Side-chain swaps in a nanobody against a bacterial cupredoxin domain

The target is a cupredoxin domain-containing protein from an Alphaproteobacteria bacterium.

Target sequence: MSKKFAVVLVGMMSVLAVHAQADDMQQIPLHIKDHAFVPAEVKVPADKKFKLVITNDDDNAAEFESSELNREKVVAGHGEITVFIGPLSAGTYGFYDDFHRDTTGKLVAQP

Starting nanobody: QVQLQESGGGLVQAGGSLRLSCAASGNSISGIAMGWYRQAPGKEREFVAAISSSGRTAYADSVKGRFTISRDNAKNTVYLQMNSLKPEDTAVYYCASNDFKYWGQGTQVTVSS

Computed backbone of the complex, before any changes:
């Protein structure tokens, strides 16, 4: 009496598609290194929301601060933060590091 | 020229609290961003907390919600309130200017289980 072990191949539903929900905002990187924003001029989309992903490569604290953008976001040494911005009209928007006041940059919002 | 002197370290049981002080002398620190760093045996020195001249604060993830940095410019002093202490908080704690130009000598914090 031979029992055949039937292996039923059930199609595995891909779970990889689930992680891509809810967020179509552009992510734009910005680094802080040697007390400088890299790049110092950041191109961003005008008239759309976006995420600015800020990575502090320095050992000490830094900040993304801008009155024009109404943002004041601290970054720990070796930290990373996400800053939600926009929609912005086309133009130039300044920012600086309140932990090192000579360190400045700008967003350039373009269509 | 600024000299920094830490105080308030010691031995404490897990779950306990300590308050560190960093007294500055020689010049005012009111315009200077200040921070706390720590170094445990066999580890690199790590960022703990910082406070800008305008009062903005930043914390390492490992201490967020447990530690509070503050400043009293009239006393030329920076504080670190450490609550809910854990054995992994055991280290020498250093006060420093955020640009690393001025450093204190450090104070030992030991958290026993």
């Amino acid at each position: 009496m031979s029992k055949k072990f039937a292996v039923v191949l059930v199609g595995m539903m891909s779970v990889l598609a689930v992680h891509a929900q809810a967020d179509d905002m552009q992510q734009i990187p910005l680094h802080i290194k040697d007390h400088a924003f890299v790049p110092a001029e950041v191109k961003v989309p005008a008239d759309k929301k976006f995420k600015l992903v800020i990575t502090n490569d320095d050992d000490n604290a830094a900040e993304f601060e801008s009155s024009e953008l109404n943002r004041e976001k601290v970054v720990a040494g070796h930290g990373e933060i996400t800053v939600f911005i926009g929609p912005l009209s086309a133009g130039t928007y300044g920012f600086y590091d309140d932990f090192h006041r000579d360190t400045t940059g700008k967003l350039v919002a373009q269509p | 020229q600024v000299q920094l002197q830490e105080s308030g370290g010691g031995l404490v049981q897990a779950g306990g609290s300590l308050r560190l002080s960093c007294a500055a002398s020689g010049n005012s620190i009111s315009g200077i961003a200040m921070g706390w760093y720590r170094q445990a045996p066999g580890k690199e020195r790590e960022f703990v907390a910082a406070i800008s001249s305008s009062g903005r604060t930043a914390y390492a993830d490992s201490v967020k919600g447990r530690f509070t940095i503050s400043r009293d410019n009239a006393k030329n002093t920076v504080y670190l309130q450490m609550n809910s202490l854990k054995p992994e908080d055991t280290a020498v704690y250093y006060c420093a200017s955020n640009d690393f130009k001025y450093w204190g000598q450090g104070t030992q914090v030991t958290v026993s289980s």

The site combines target strands carrying E63, E65, E72 and V74 with loops that include D59 to A61 and D98 to R101. Numbering is sequential along each chain and follows no antibody scheme. All structures and outcomes are computed, with no laboratory measurement behind them. Each round alters the best design so far, called the parent, and every swap is in the binder.

Round 1. F100->Y adds a hydroxyl to a CDR3 ring that lies against target D59 and N60. Predicted affinity worsens sharply. The variant has no reliable placement on the target, so contacts cannot explain the loss. The hydroxyl may simply not fit this binding arrangement.

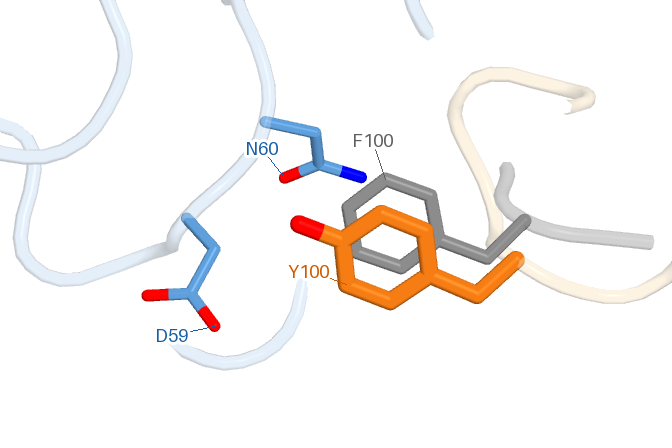
F100->Y near target D59 and N60, with the old side chain gray, the new one orange and target residues blue. The close-ups each come from a single predicted structure, whose polar contacts are dashed; the description keeps to bonds found in a majority of the models.

Round 2. A33->Y in CDR1 accompanies N98->S in CDR3. Both original residues contact target F99, and binder N98 also hydrogen-bonds to target N60 and the A61 backbone. Modelled affinity turns out much lower, and no dependable complex emerges. Crowding by tyrosine and lost asparagine bonds are both plausible causes.

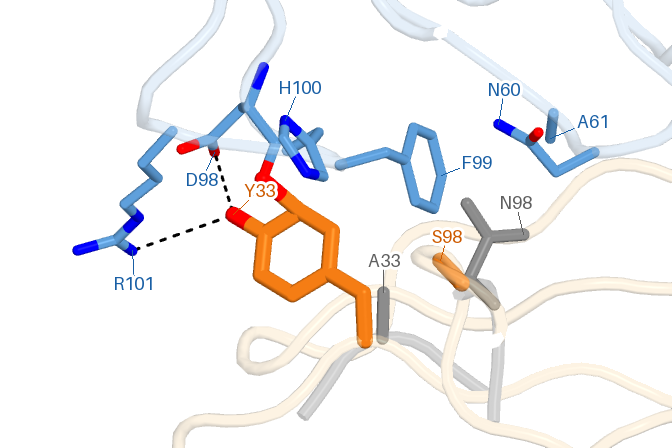
A33->Y and N98->S near target N60, A61 and F99.

Round 3. S28->T alters a CDR1 residue with no persistent target contact. Binding is expected to remain about the same. Threonine also stays clear of the target, which probably explains why its extra methyl matters little. The starting design remains the parent.

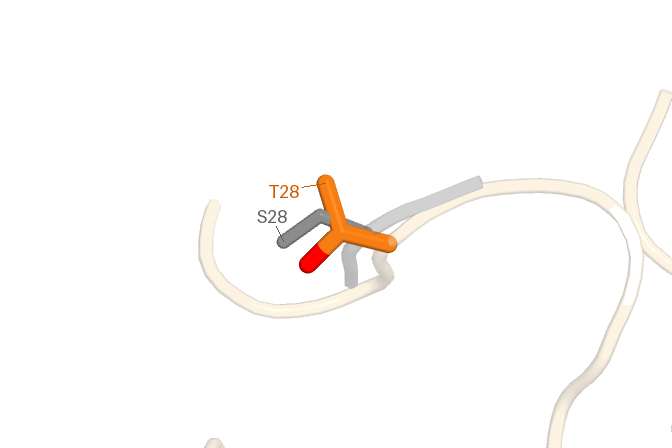
S28->T, with no target residue close enough to be drawn.

Round 4. S52->N and S53->K in CDR2 join D99->E in CDR3. Binder S52 hydrogen-bonds to target D98 and contacts F99, binder S53 has no stable partner, and binder D99 only grazes target N60. This variant is predicted to bind more tightly and becomes the parent.

The binder shifts on the target. N52 hydrogen-bonds to target E63 and E72, and K53 forms salt bridges with target E65 and D98. Binder E99 lies against target H100 and bonds to the backbone of target F99 and R101. Binder G31 gains a bond to target R101, and framework Y37 engages target N60 and A61. Some earlier links disappear, including the salt bridge from binder R56 to target E63. An amide and a positive charge plausibly suit this acidic patch, but the three swaps share the credit.

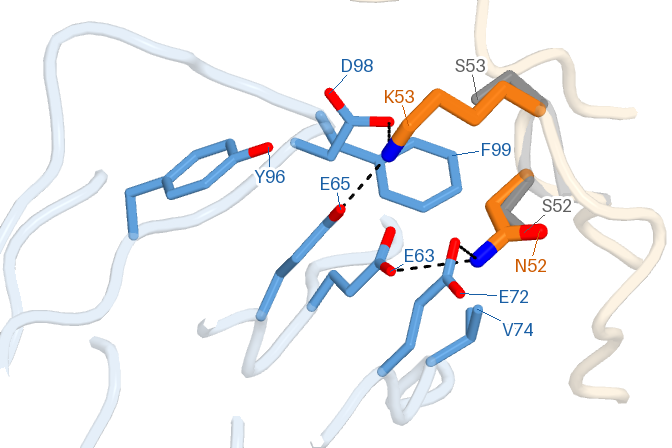
S52->N and S53->K near target E63, E65, E72 and D98, with the old binder laid onto the new pose.

Round 5. R56->F in CDR2 is paired with F100->Y. In the parent, R56 forms a salt bridge with target E72, and F100 rests on target H35 and N60. The computed call is a gain, and both swaps are carried forward. F56 lies against target E72, so the salt bridge appears dispensable. Y100 contacts target N60 and F99 and hydrogen-bonds to the A61 backbone. The shifted pose may accommodate the tyrosine that fared badly in round 1, although this round cannot apportion the gain.

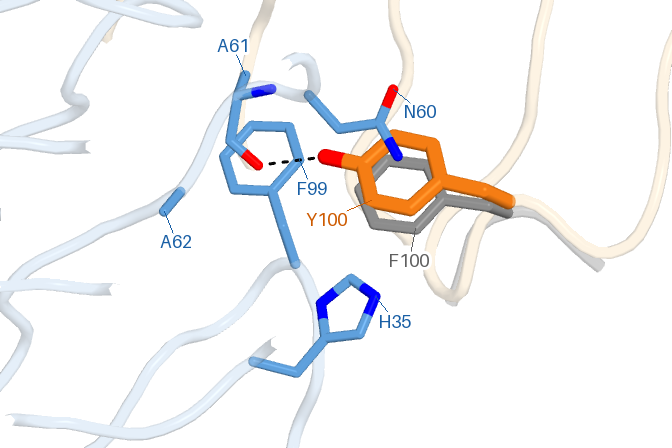
F100->Y near target H35, N60, A61 and F99.

Round 6. A33->G removes a methyl group that rests on target F99. The binder bearing it is predicted to hold the target better and becomes the parent. G33 only brushes that ring, while binder N98 gains a hydrogen bond to the backbone of target D98. The extra room or flexibility may let the target loop settle more favorably.

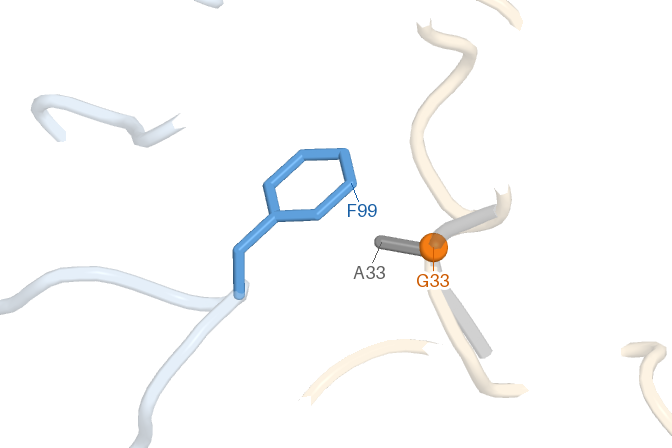
A33->G beside target F99, with the old binder laid onto the new pose.

Round 7. A58->Y enlarges a CDR2 residue that sits against target V74, V75 and A76. Predicted affinity falls steeply, and the binder no longer has a credible docking position. Alanine already reaches this stretch of the target, so a ring probably finds no room.

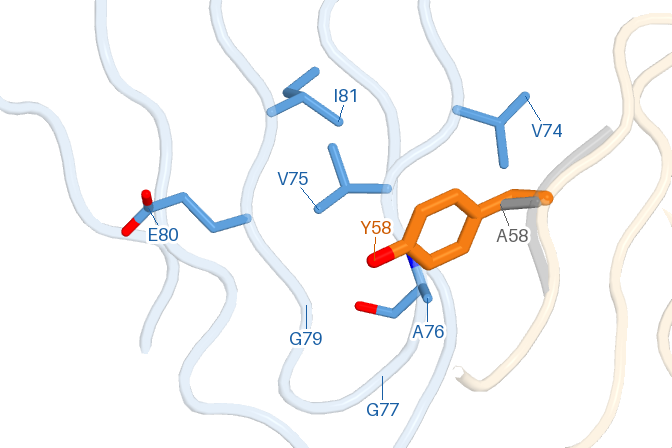
A58->Y near target V74, V75 and A76, with the variant laid onto the parent's pose.

Round 8. S54->F replaces a CDR2 serine that hydrogen-bonds to target E72. Computed affinity comes out far lower. Phenylalanine touches E72 but cannot replace the bond. Binder N52 also loses its bond to E72, and binder A58 leaves target V75. A nonpolar ring here probably deprives the carboxylate of its polar partners.

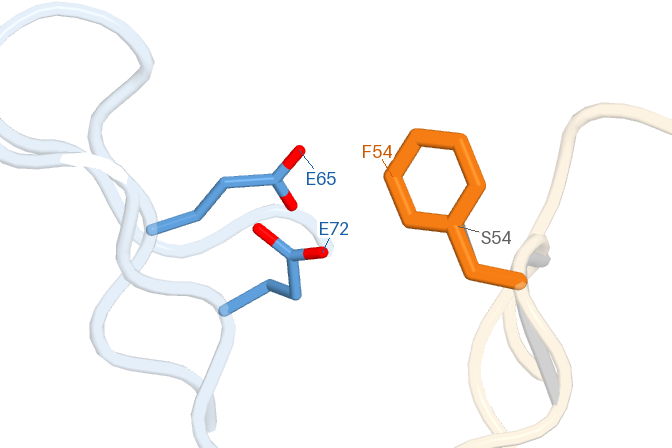
S54->F near target E65 and E72.

Round 9. A58->I puts a branched side chain where alanine meets target V74, V75 and A76. For this variant, predicted binding deteriorates greatly. Isoleucine keeps all three contacts, but binder G31 and N98 lose their bonds to target R101 and D98. Binder N98 turns to target H35 and N60, while binder Y100 leaves N60. Even hydrophobic bulk beside valines seems to lever distant loops out of position.

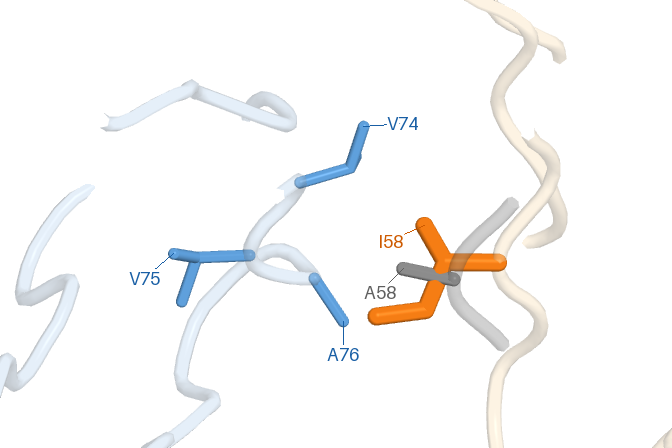
A58->I against target V74, V75 and A76.

Round 10. G31->A and G33->L in CDR1 come with Y59->G in CDR2. The G31 backbone bonds to target R101, while G33 and Y59 only skim target F99 and A76, respectively. The variant is modelled as binding far more loosely. Binder A31 loses the bond, and G59 remains marginal. L33 presses on target E63 and F99, and binder A50 and N52 lose contact with that ring. Leucine may be displacing them, though no swap is isolated.

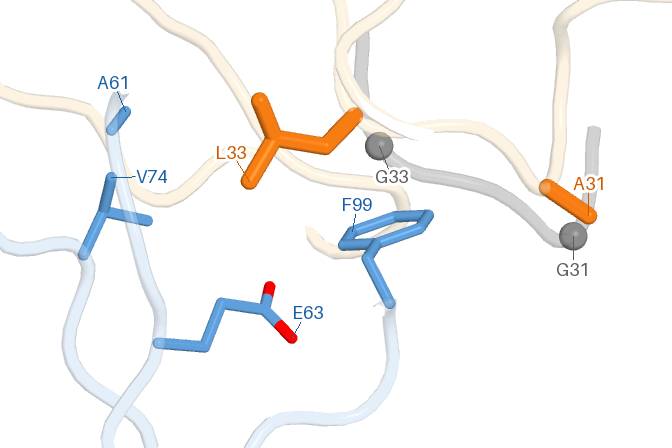
G33->L and G31->A near target E63, V74 and F99.

Round 11. S54->R changes the serine that hydrogen-bonds to target E72. The predicted call is essentially no change, and the parent is retained. Arginine lies along E72 and forms a salt bridge with it. Read with round 8, this suggests that a polar partner for the carboxylate matters more than size at position 54.

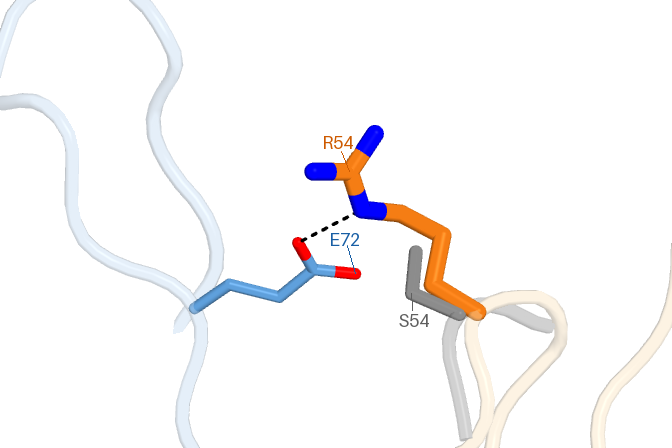
S54->R beside target E72.

Round 12. Y100->F removes the hydroxyl from a residue that contacts target N60 and F99 and bonds to the A61 backbone. This binder is expected to hold the target about as well as the parent, which keeps its place. Phenylalanine loses the bond, retains both contacts and adds target H35. The hydroxyl thus seems optional here, which points indirectly to R56->F as the source of the gain in round 5.

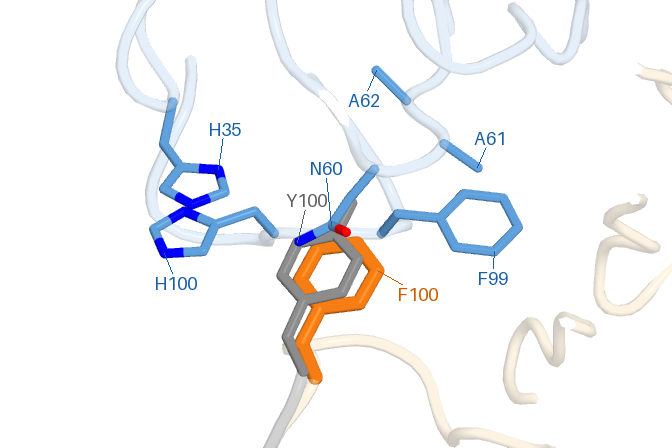
Y100->F near target H35, N60, A61 and F99.

Round 13. F56->W and T57->L alter neighbors in CDR2. F56 rests on target E72, and T57 has only slight contact with target V74. Predicted affinity worsens. The new residues keep similar contacts, but binder A58 loses target V75. Added bulk from either swap may lift this segment away from the strand.

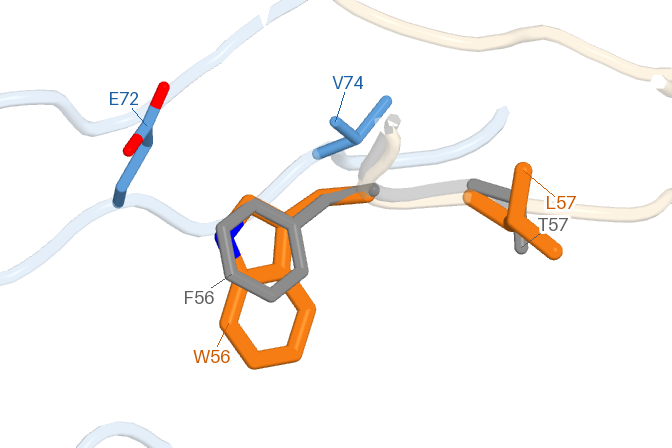
F56->W and T57->L near target E72 and V74.

Round 14. E99->D shortens the CDR3 residue that lies on target H100 and bonds to the backbone of target F99 and R101. Modelled affinity turns out lower. Aspartate gives up all three interactions and merely grazes target N60. Binder N98 gains bonds to target N60 and A61, but binder G31, Y37 and A50 each lose an interaction. Since the charge is unchanged, glutamate's extra reach probably matters, supporting its contribution in round 4.

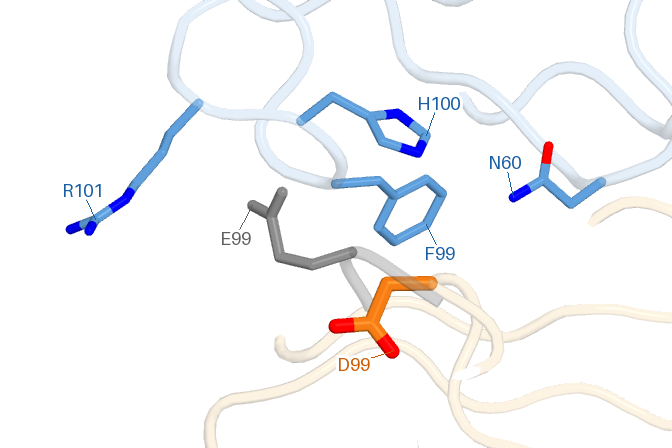
E99->D near target N60, F99, H100 and R101.

Round 15. F56->Y adds a hydroxyl to the ring resting on target E72. Binding is predicted to persist largely unchanged, so the parent stays. Tyrosine makes the same contact, and its hydroxyl apparently finds no partner on the target.

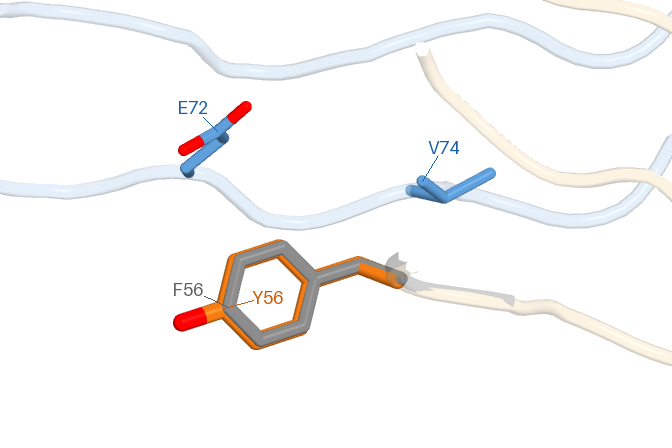
F56->Y near target E72 and V74.

Round 16. M34->W in CDR1 is combined with E99->D. Binder M34 scarcely reaches target F99, whereas binder E99 engages target F99, H100 and R101. The variant is computed to bind much more loosely. Neither new residue holds a lasting contact, and binder G31, A58 and N98 each lose an interaction. The drop exceeds that for E99->D alone, so tryptophan probably adds harm, perhaps by disturbing the packing beneath CDR1.

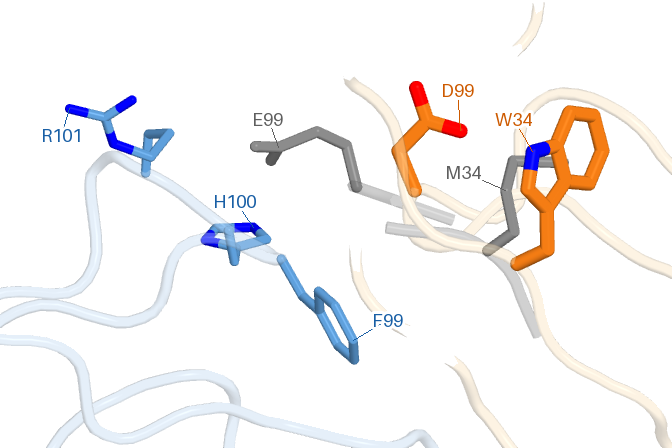
E99->D and M34->W near target F99, H100 and R101.

Round 17. F56->N exchanges the ring against target E72 for a small amide. The modelled call is no appreciable change, and F56 is kept. Asparagine hydrogen-bonds to the backbone of E72, which may compensate for the lost packing. An aromatic residue therefore appears unnecessary here.

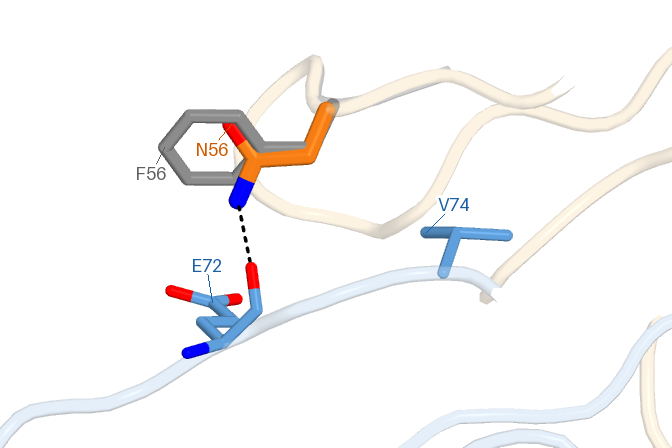
F56->N near target E72 and V74.

Round 18. G33->K is paired with Y59->W. The original residues make only glancing contact with target F99 and A76, respectively. This binder is predicted to hold the target far worse than the parent, and its placement is unreliable. Despite the nearby acids, lysine may be too large for position 33, although tryptophan could also be responsible.

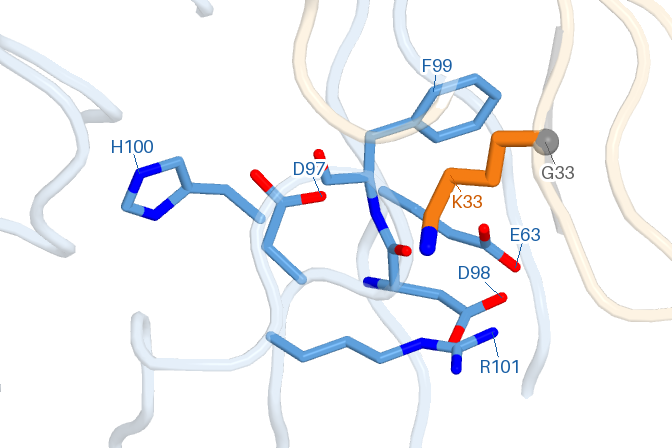
G33->K near target E63, D98 and F99, with the variant laid onto the parent's pose.

Round 19. A50->Q in CDR2 accompanies Y100->W. Both original residues contact target F99, and Y100 also engages target N60 and A61. Predicted affinity drops heavily, with no trustworthy complex to inspect. Both swaps add volume around the same target ring, so crowding by either is plausible.

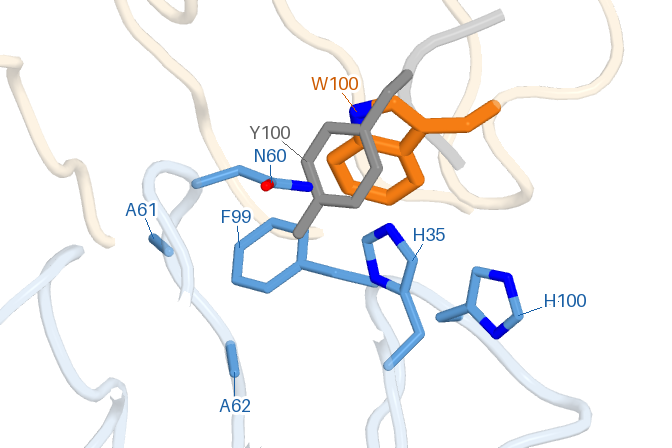
Y100->W near target H35, N60, A61 and F99.

The best design overall is the one from round 6, carrying A33->G, S52->N, S53->K, R56->F, D99->E and F100->Y. Its interface is modelled with confidence, and it is predicted to bind far better than the starting nanobody.

Final sequence: QVQLQESGGGLVQAGGSLRLSCAASGNSISGIGMGWYRQAPGKEREFVAAINKSGFTAYADSVKGRFTISRDNAKNTVYLQMNSLKPEDTAVYYCASNEYKYWGQGTQVTVSS

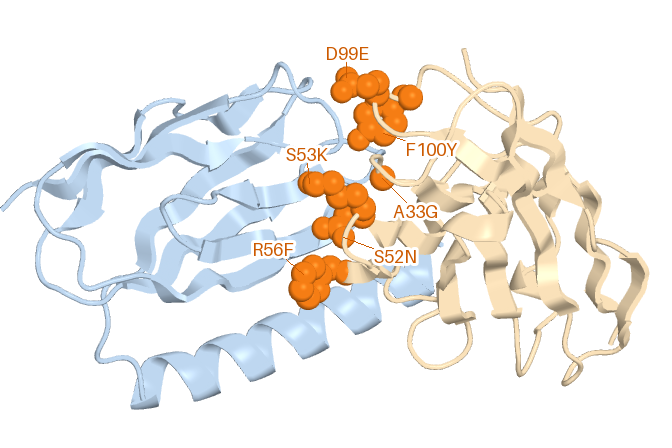
The whole final complex, with the target pale blue, the binder pale orange and side chains that differ from the start as orange spheres.

Against the target's acidic patch of E63, E65, E72 and D98, the predictions favor hydrogen-bond donors and positive charge: binder N52 and K53, with serine or arginine at 54. Binder position 56 is more permissive, accepting phenylalanine, tyrosine or asparagine. Along the target loop from F99 to R101, they favor glutamate at binder position 99, supported by bonds from binder G31 and N98. Around target F99, they favor glycine at 33, the retained alanine at 50, and phenylalanine or tyrosine at 100 in the final pose. Binder A58 and framework Y37 and F47 complete the interface against target N60, A61 and V74 to G77.

The clearest changes to avoid are added bulk at binder position 58, a nonpolar ring at 54 and shortening of E99. Larger residues at 33, 34 and 50 are also suspect, although they appear only alongside other swaps. Overall, the predictions favor polar groups that reach the target's acids and exposed backbone, with small side chains wherever the two surfaces already meet closely.